The target is a pilus assembly protein from Burkholderiales, or possibly one domain of it. Its site combines a short helical stretch, neighbouring loops and a few strand residues, and the binder is a nanobody of 125 residues.

Target sequence: MLALISLTAMAVMRAAQGVDSVASGMRIQLQAQQAAELALRWCERQLLQPNPAVTVHEPPDTGAIWERFDAWSGSMVLAATVPVELLSGAALPAYLPQCLAERRVLPGGGEVVDVTARGFSQNYQPDGLGRTRLGAAAWSQSTVLLAPIEP

Starting nanobody: QVQLVESGGGLVQAGGSLRLACIASGRTFSRYTMAWFRQAPGKEREFVAAIGSLYGTTYYGESVKGRFTISRDNAKNTVYLQMNRLKPEDTAVYFCAAARLLSEYLDDPEEYAFWGQGTQVTVSS

A model of the two together, with the target as the first chain:
Amino acid sequence: MLALISLTAMAVMRAAQGVDSVASGMRIQLQAQQAAELALRWCERQLLQPNPAVTVHEPPDTGAIWERFDAWSGSMVLAATVPVELLSGAALPAYLPQCLAERRVLPGGGEVVDVTARGFSQNYQPDGLGRTRLGAAAWSQSTVLLAPIEP
Amino acid sequence: QVQLVESGGGLVQAGGSLRLACIASGRTFSRYTMAWFRQAPGKEREFVAAIGSLYGTTYYGESVKGRFTISRDNAKNTVYLQMNRLKPEDTAVYFCAAARLLSEYLDDPEEYAFWGQGTQVTVSS
Repeated sequence: MLALISLTAMAVMRAAQGVDSVASGMRIQLQAQQAAELALRWCERQLLQPNPAVTVHEPPDTGAIWERFDAWSGSMVLAATVPVELLSGAALPAYLPQCLAERRVLPGGGEVVDVTARGFSQNYQPDGLGRTRLGAAAWSQSTVLLAPIEP
Repeated sequence: QVQLVESGGGLVQAGGSLRLACIASGRTFSRYTMAWFRQAPGKEREFVAAIGSLYGTTYYGESVKGRFTISRDNAKNTVYLQMNRLKPEDTAVYFCAAARLLSEYLDDPEEYAFWGQGTQVTVSS
């Protein structure tokens, strides 16, 4: 039996200076959140597959991987990107939505997978220090309870 | 909780080099992105460099790129800043900082939860 437990989404909206109106800012933030949800749902579906395209990582003793800046950004990145085939629109965005799956053992021995996703507006542009220069970014997170497939 | 103590500051002539160290006490040093900031009198704190906790990815402010090198030694709970080709404009109090978990804006002091007391670096002309 596979069950999905959806935790409260963590939404961090980082919009560039120079958003021209409240309506434009809301559209950009919604784009980013929708992209994060797309990545989250894609990753969750991958975890239900016999041969998943998403690696379930084992976090180190020192803390969860999703909390670390260079899991998501920089010259080396651990997070996976959503396949371009899942994106709608006329042009391929520069920054594809990302996700990261990592194992967690519950008290009592059960296992869950924490899935964290990051999504971007179409026009998203960060600087090299992570600051949003244009557009917006958003985060979403869920916890998946996976029943083992027969060994 | 992380407590941070800087060392290695001092007086140096322009063109010289200096190596700062920041020793962390407390558990789980290796989980934090670590950074150096600096503050000259009458100015706001300026981002100098950061180093990630997963791959050790390094990041630099534009004014120090190519001259400064950040590194970390998780076995010694220490982060270093090697400062080469120092200029009078590098004169400042240098602070070590540890990022909040899930930090995104490396150059924003509000993204950092723990700070050292600072060490003075003075570069004479």

Numbering runs sequentially along each chain and follows no antibody scheme. All structures are predictions, and each mutation's effect is computed from the modelled interface, not measured.

At the start, the nanobody's CDR1 lies by target Thr62 and Glu67, CDR2 gathers around target Asp70, and CDR3 reaches from target Trp139 to Leu129. Each step mutates the reference, meaning the best design so far.

Leu106→Ala, in CDR3, is predicted to weaken binding greatly. The leucine rests against target Phe69 and Leu129 and shares a backbone hydrogen bond with the latter, whereas the variant cannot be placed reliably. Alanine could still form that bond, so the loss probably reflects missing hydrophobic bulk. The leucine stays.

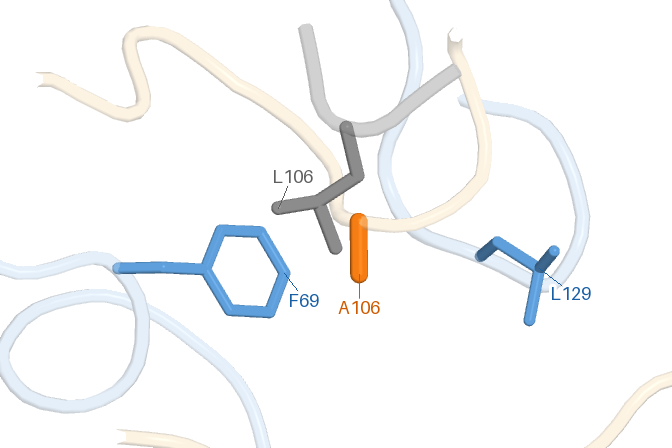
Leu106→Ala beside target Phe69 and Leu129, with the old side chain gray, the new one orange and target residues blue. Only one of the repeated predictions is pictured each time, with dashes for its possible hydrogen bonds; the text goes by what most predictions agree on, which may be fewer bonds.

Gly52→Asn/Asp107→Gly ranks far worse and is discarded. In the reference, binder Gly52 grazes target Asp70, while binder Asp107 touches target Leu129 and pairs with Arg131, close to the like charge of Asp127. The variant has no dependable pose, so crowding in CDR2 cannot be distinguished from a disturbance of CDR3.

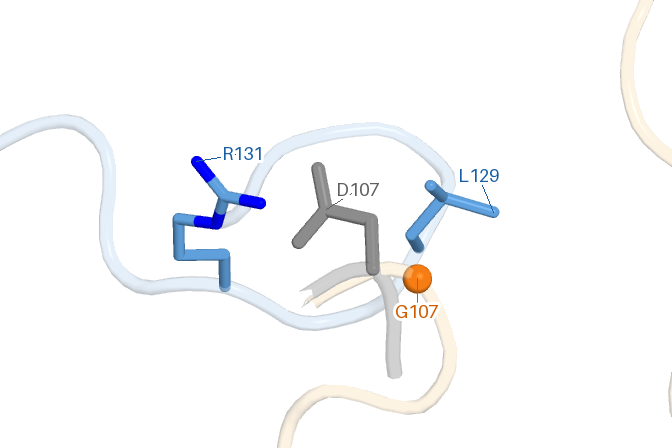
Asp107→Gly with target Leu129 and Arg131.

With Thr28→His/Leu102→Phe, the modelled interface improves, and the pair enters the reference. In CDR1, His28 settles against target Thr62, which threonine hardly reaches. In CDR3, Phe102 keeps the leucine's contacts with target Trp66 and Trp139, loses Met10, and packs against Glu67 where a backbone hydrogen bond was. An aromatic ring plausibly suits the two tryptophans, but neither mutation is tested alone. The gain comes despite lost salt bridges from binder Arg31 to target Glu67 and binder Glu104 to target Arg14.

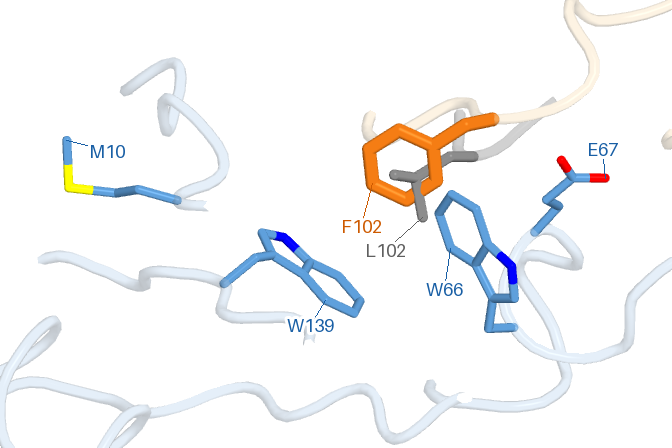
Leu102→Phe with target Met10, Trp66, Glu67 and Trp139.

Arg27→Phe leaves predicted binding essentially unchanged and is not retained. Neither side chain at this CDR1 position has a lasting contact with the target. Nearby shifts may cancel out, as binder Arg31 gains contacts with target Gly63 and Glu67 while binder His28 slips off target Thr62.

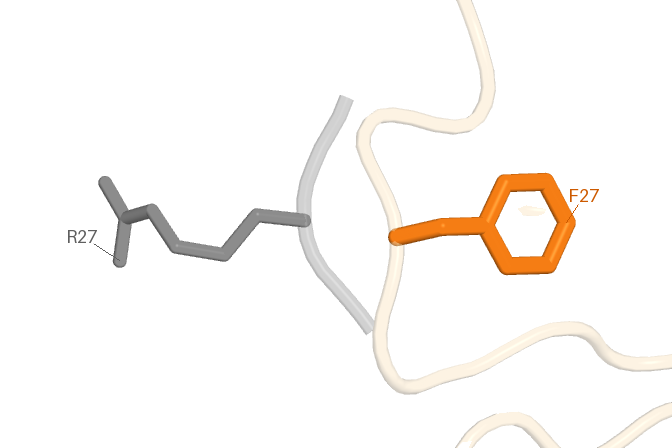
Arg27→Phe, with the old binder laid onto the new pose and no target residue near enough to draw.

His28→Thr/Leu106→Arg is computed to be highly unfavorable, and the reference stands. No trustworthy complex emerges. The first mutation removes the histidine lying against target Thr62, but only restores a residue that the starting design tolerates. Suspicion therefore falls on the second, which brings a charge to the hydrophobic contact with target Phe69 and Leu129.

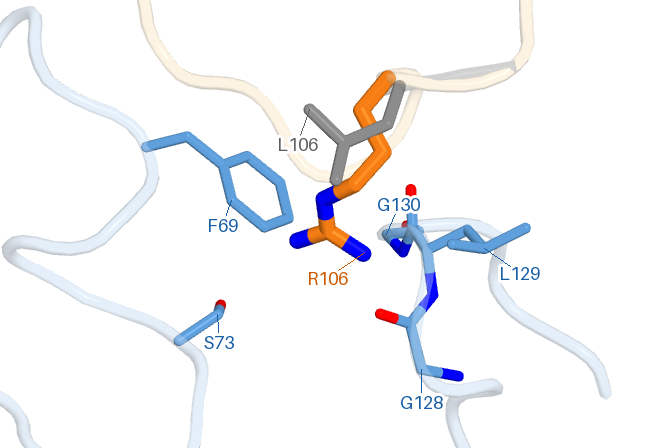
Leu106→Arg laid onto the earlier pose, with target Phe69, Ser73, Gly128, Leu129 and Gly130.

Under Gly52→Asn/Leu101→Phe, the modelled interface deteriorates sharply, so both are dropped. The original residues only brush target Asp70 and Glu67, respectively, and the variant finds no convincing position. Asn52 now appears in two heavy losses, hinting that CDR2 has little room there, although Phe101 may also contribute.

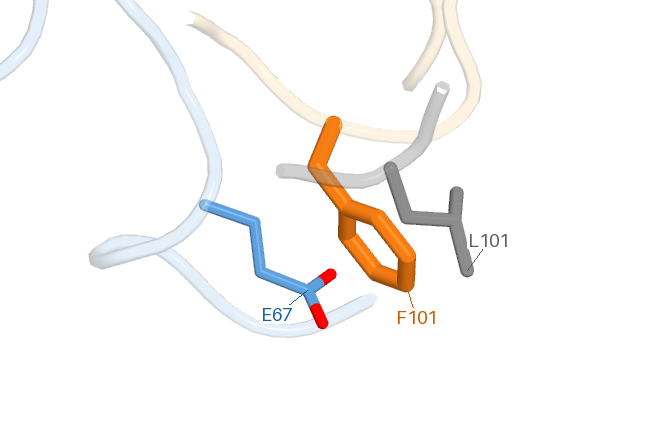
Leu101→Phe laid onto the earlier pose, beside target Glu67.

Tyr59→Trp/Leu101→Pro is predicted to strengthen binding and becomes the reference. In CDR2, Trp59 gives up the tyrosine's hydrogen bond to the backbone of target Ser73, but extends its packing from Phe69 to Asp70 and Leu129. Pro101 sits more closely against target Glu67. Binder Phe102 also gains target Met10 and Val12, and binder Arg31 trades a hydrogen bond to target Thr62 for a salt bridge with Glu67. The broader ring, a stiffer CDR3 or both could account for the gain.

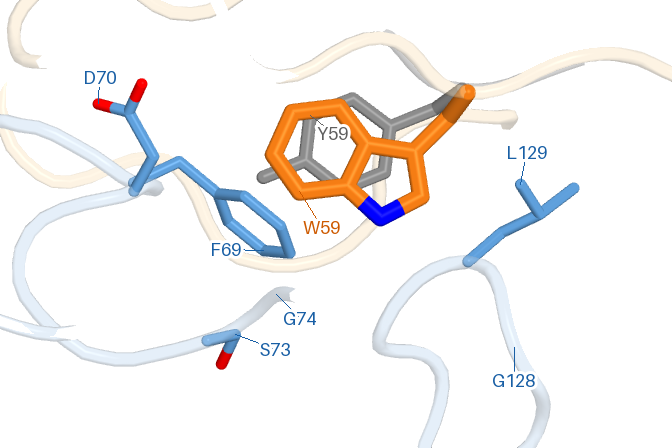
Tyr59→Trp with target Phe69, Asp70, Ser73 and Leu129 among its neighbours.

Thr57→Asn/Tyr105→Trp ranks worse and is set aside. In CDR2, Asn57 loses the threonine's backbone hydrogen bond to target Asp70 and bonds to Ser75 and Met76 instead. In CDR3, Trp105 keeps the tyrosine's contacts with target Arg14 and Arg131, while other packing shifts from Gly130 to Thr132. The new bonds may be a poor exchange for the one to Asp70, though the two mutations cannot be separated.

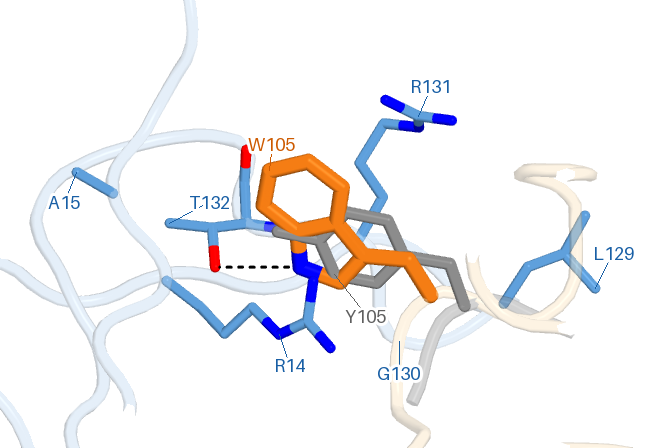
Tyr105→Trp with target Arg14, Ala15 and Leu129 through Thr132.

Gly56→Asn/Glu104→Trp is computed to be unfavorable, leaving the reference as it is. Asn56 preserves the backbone hydrogen bond from CDR2 to target Asp70. Trp104 lies against target Arg118 and Trp139 but forfeits the glutamate's salt bridge with Arg14 and hydrogen bond to Trp139. Binder Phe102 meanwhile moves from target Met10 and Val12 to Trp72. Removing an acid from this basic patch seems the likelier cause.

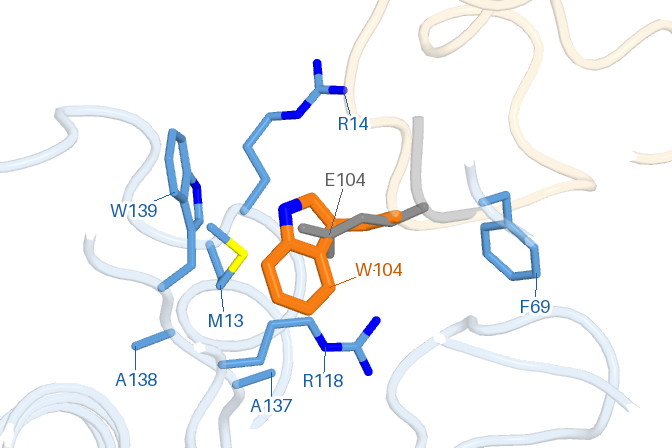
Glu104→Trp with surrounding target residues, including Arg14, Phe69, Arg118 and Trp139.

Thr57→Leu is predicted to weaken binding severely and is rejected. Leucine still touches target Asp70 and reaches Gly74, but the backbone hydrogen bonds to Asp70 from binder positions 57 and 53 both disappear. Binder Tyr55 also loses target Val77. This single mutation suggests that threonine helps shape the CDR2 turn around the aspartate.

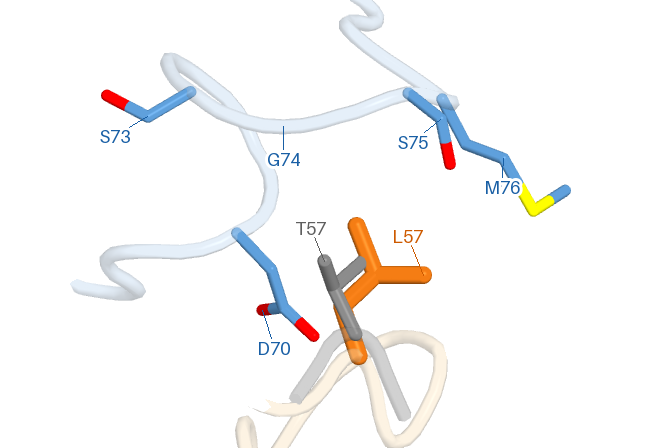
Thr57→Leu with target Asp70 and Ser73 through Met76.

Arg31→Ser/Thr57→Ser ranks much worse, and neither is kept. Ser31 lacks the arginine's packing against target Thr62 and its salt bridge with Glu67. Ser57 merely skims target Asp70, without the threonine's packing or backbone hydrogen bond. A hydroxyl alone thus appears insufficient at position 57, although the CDR1 mutation may share the cost.

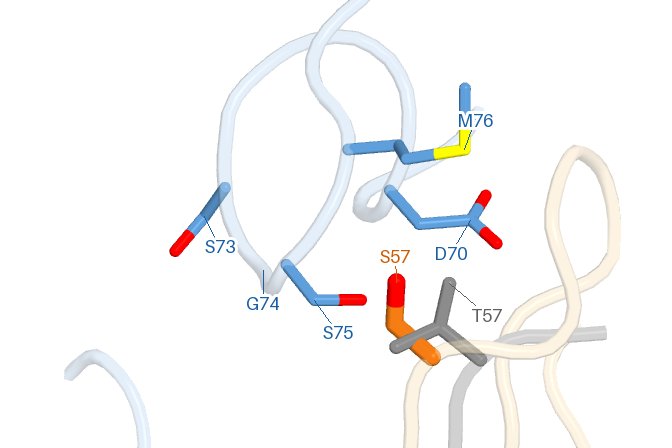
Thr57→Ser with target Asp70 and Ser73 through Met76.

With Ser30→Thr/Tyr55→Arg, the modelled interface deteriorates badly, and the reference is unchanged. Binder Ser30 had a hydrogen bond to target Thr62, while binder Tyr55 covered target Met76, Val77 and Leu78 and bonded to Asp70 through its backbone. The variant yields no reliable pose to inspect, but a charged arginine is plausibly a poor cover for that hydrophobic stretch.

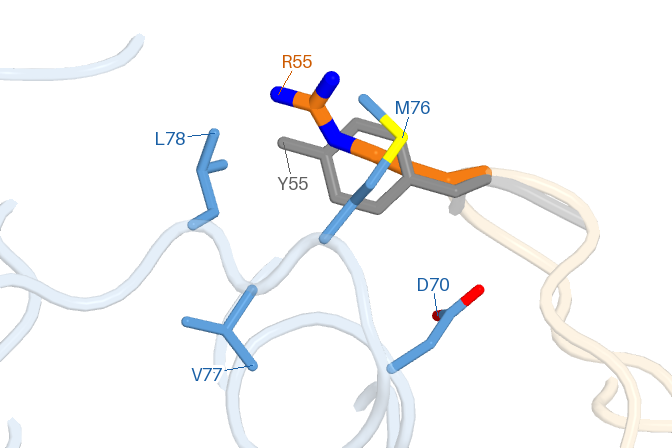
Tyr55→Arg with target Asp70, Met76, Val77 and Leu78.

Asp107→Ala is computed to be favorable and is carried forward. Alanine gives up the salt bridge with target Arg131 and keeps only a glancing contact with Leu129, but it also removes a negative charge near target Asp127. Relief of that repulsion may outweigh the losses, which extend to contacts of binder Arg31, Phe102 and Tyr105. Since the aspartate is dispensable, the earlier Gly52→Asn/Asp107→Gly result more likely reflects Asn52 or the flexibility of Gly107.

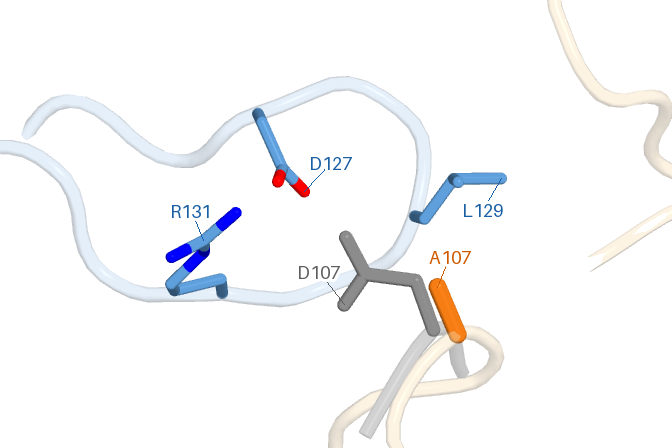
Asp107→Ala with target Asp127, Leu129 and Arg131.

Thr33→Asn/Gly52→Tyr is predicted to weaken binding drastically and is not adopted. The original residues make only marginal contact with target Phe69 and Asp70, respectively, and the variant's placement is uncertain. Every replacement of binder Gly52 accompanies a large loss, consistent with a need for glycine's small size or backbone freedom, though always alongside another mutation.

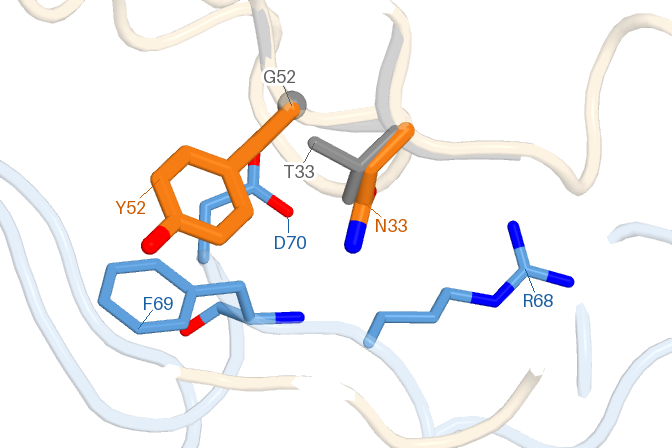
Thr33→Asn/Gly52→Tyr laid onto the earlier pose, with target Arg68, Phe69 and Asp70.

Ser30→Thr/Leu54→Phe ranks worse, so the reference holds. Thr30 replaces the serine's hydrogen bond, now to target Asp61, with a backbone bond to Arg68. Phe54 retains target Arg68 and Leu78 and adds Ile65, but loses the leucine's packing against Asp70 and Ala71. Farther off, the salt bridge from binder Glu111 to target Arg14 disappears. The ring may fit this surface less well, but either mutation could be responsible.

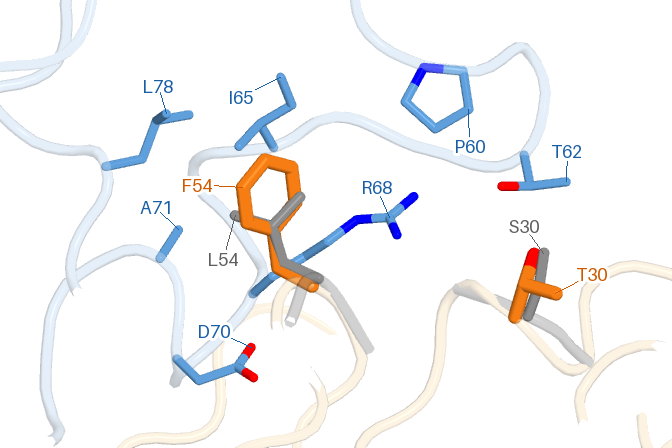
Ser30→Thr/Leu54→Phe with nearby target residues, including Thr62, Ile65, Arg68, Asp70, Ala71 and Leu78.

The best design overall carries Thr28→His/Tyr59→Trp/Leu101→Pro/Leu102→Phe/Asp107→Ala. It ranks far better than the start, and its interface is predicted with confidence.

Final nanobody: QVQLVESGGGLVQAGGSLRLACIASGRHFSRYTMAWFRQAPGKEREFVAAIGSLYGTTWYGESVKGRFTISRDNAKNTVYLQMNRLKPEDTAVYFCAAARPFSEYLADPEEYAFWGQGTQVTVSS

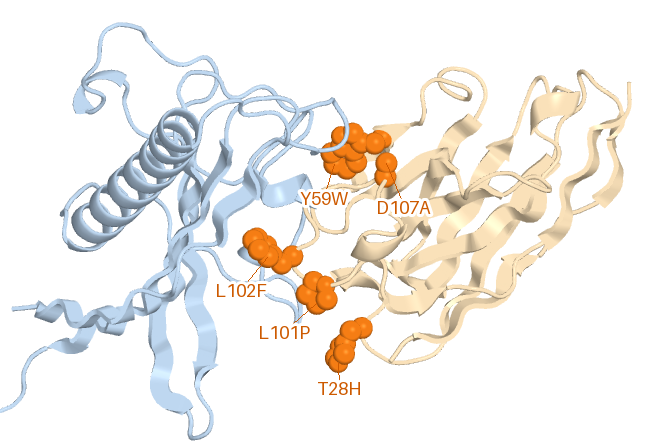
The final complex, with the target pale blue, the binder pale orange and side chains that differ from the start as orange spheres.

Against this target, the predictions favor a CDR2 whose backbone, from position 53 to 57, forms hydrogen bonds to target Asp70. Threonine at 57 and probably glycine at 52 support this turn, while binder Leu54 and Tyr55 cover the hydrophobic surface around target Leu78. They also favor nonpolar bulk against target Phe69 and Leu129, supplied by binder Leu106 and joined by Trp59. The preferred CDR3 sets Pro101 against target Glu67, an aromatic Phe102 against target Trp66 and Trp139, and acidic Glu104 and Glu111 against target Arg14, while His28 in CDR1 meets target Thr62. Of these preferences, only those at binder positions 57 and 106 rest on single mutations.

The predictions disfavor shrinking or charging binder position 106, replacing Thr57, and keeping aspartate rather than alanine at 107, near target Asp127, even though it forms a salt bridge. With less certainty, they also argue against a side chain at 52, a larger one at 54, a positive charge at 55 and loss of the acid at 104.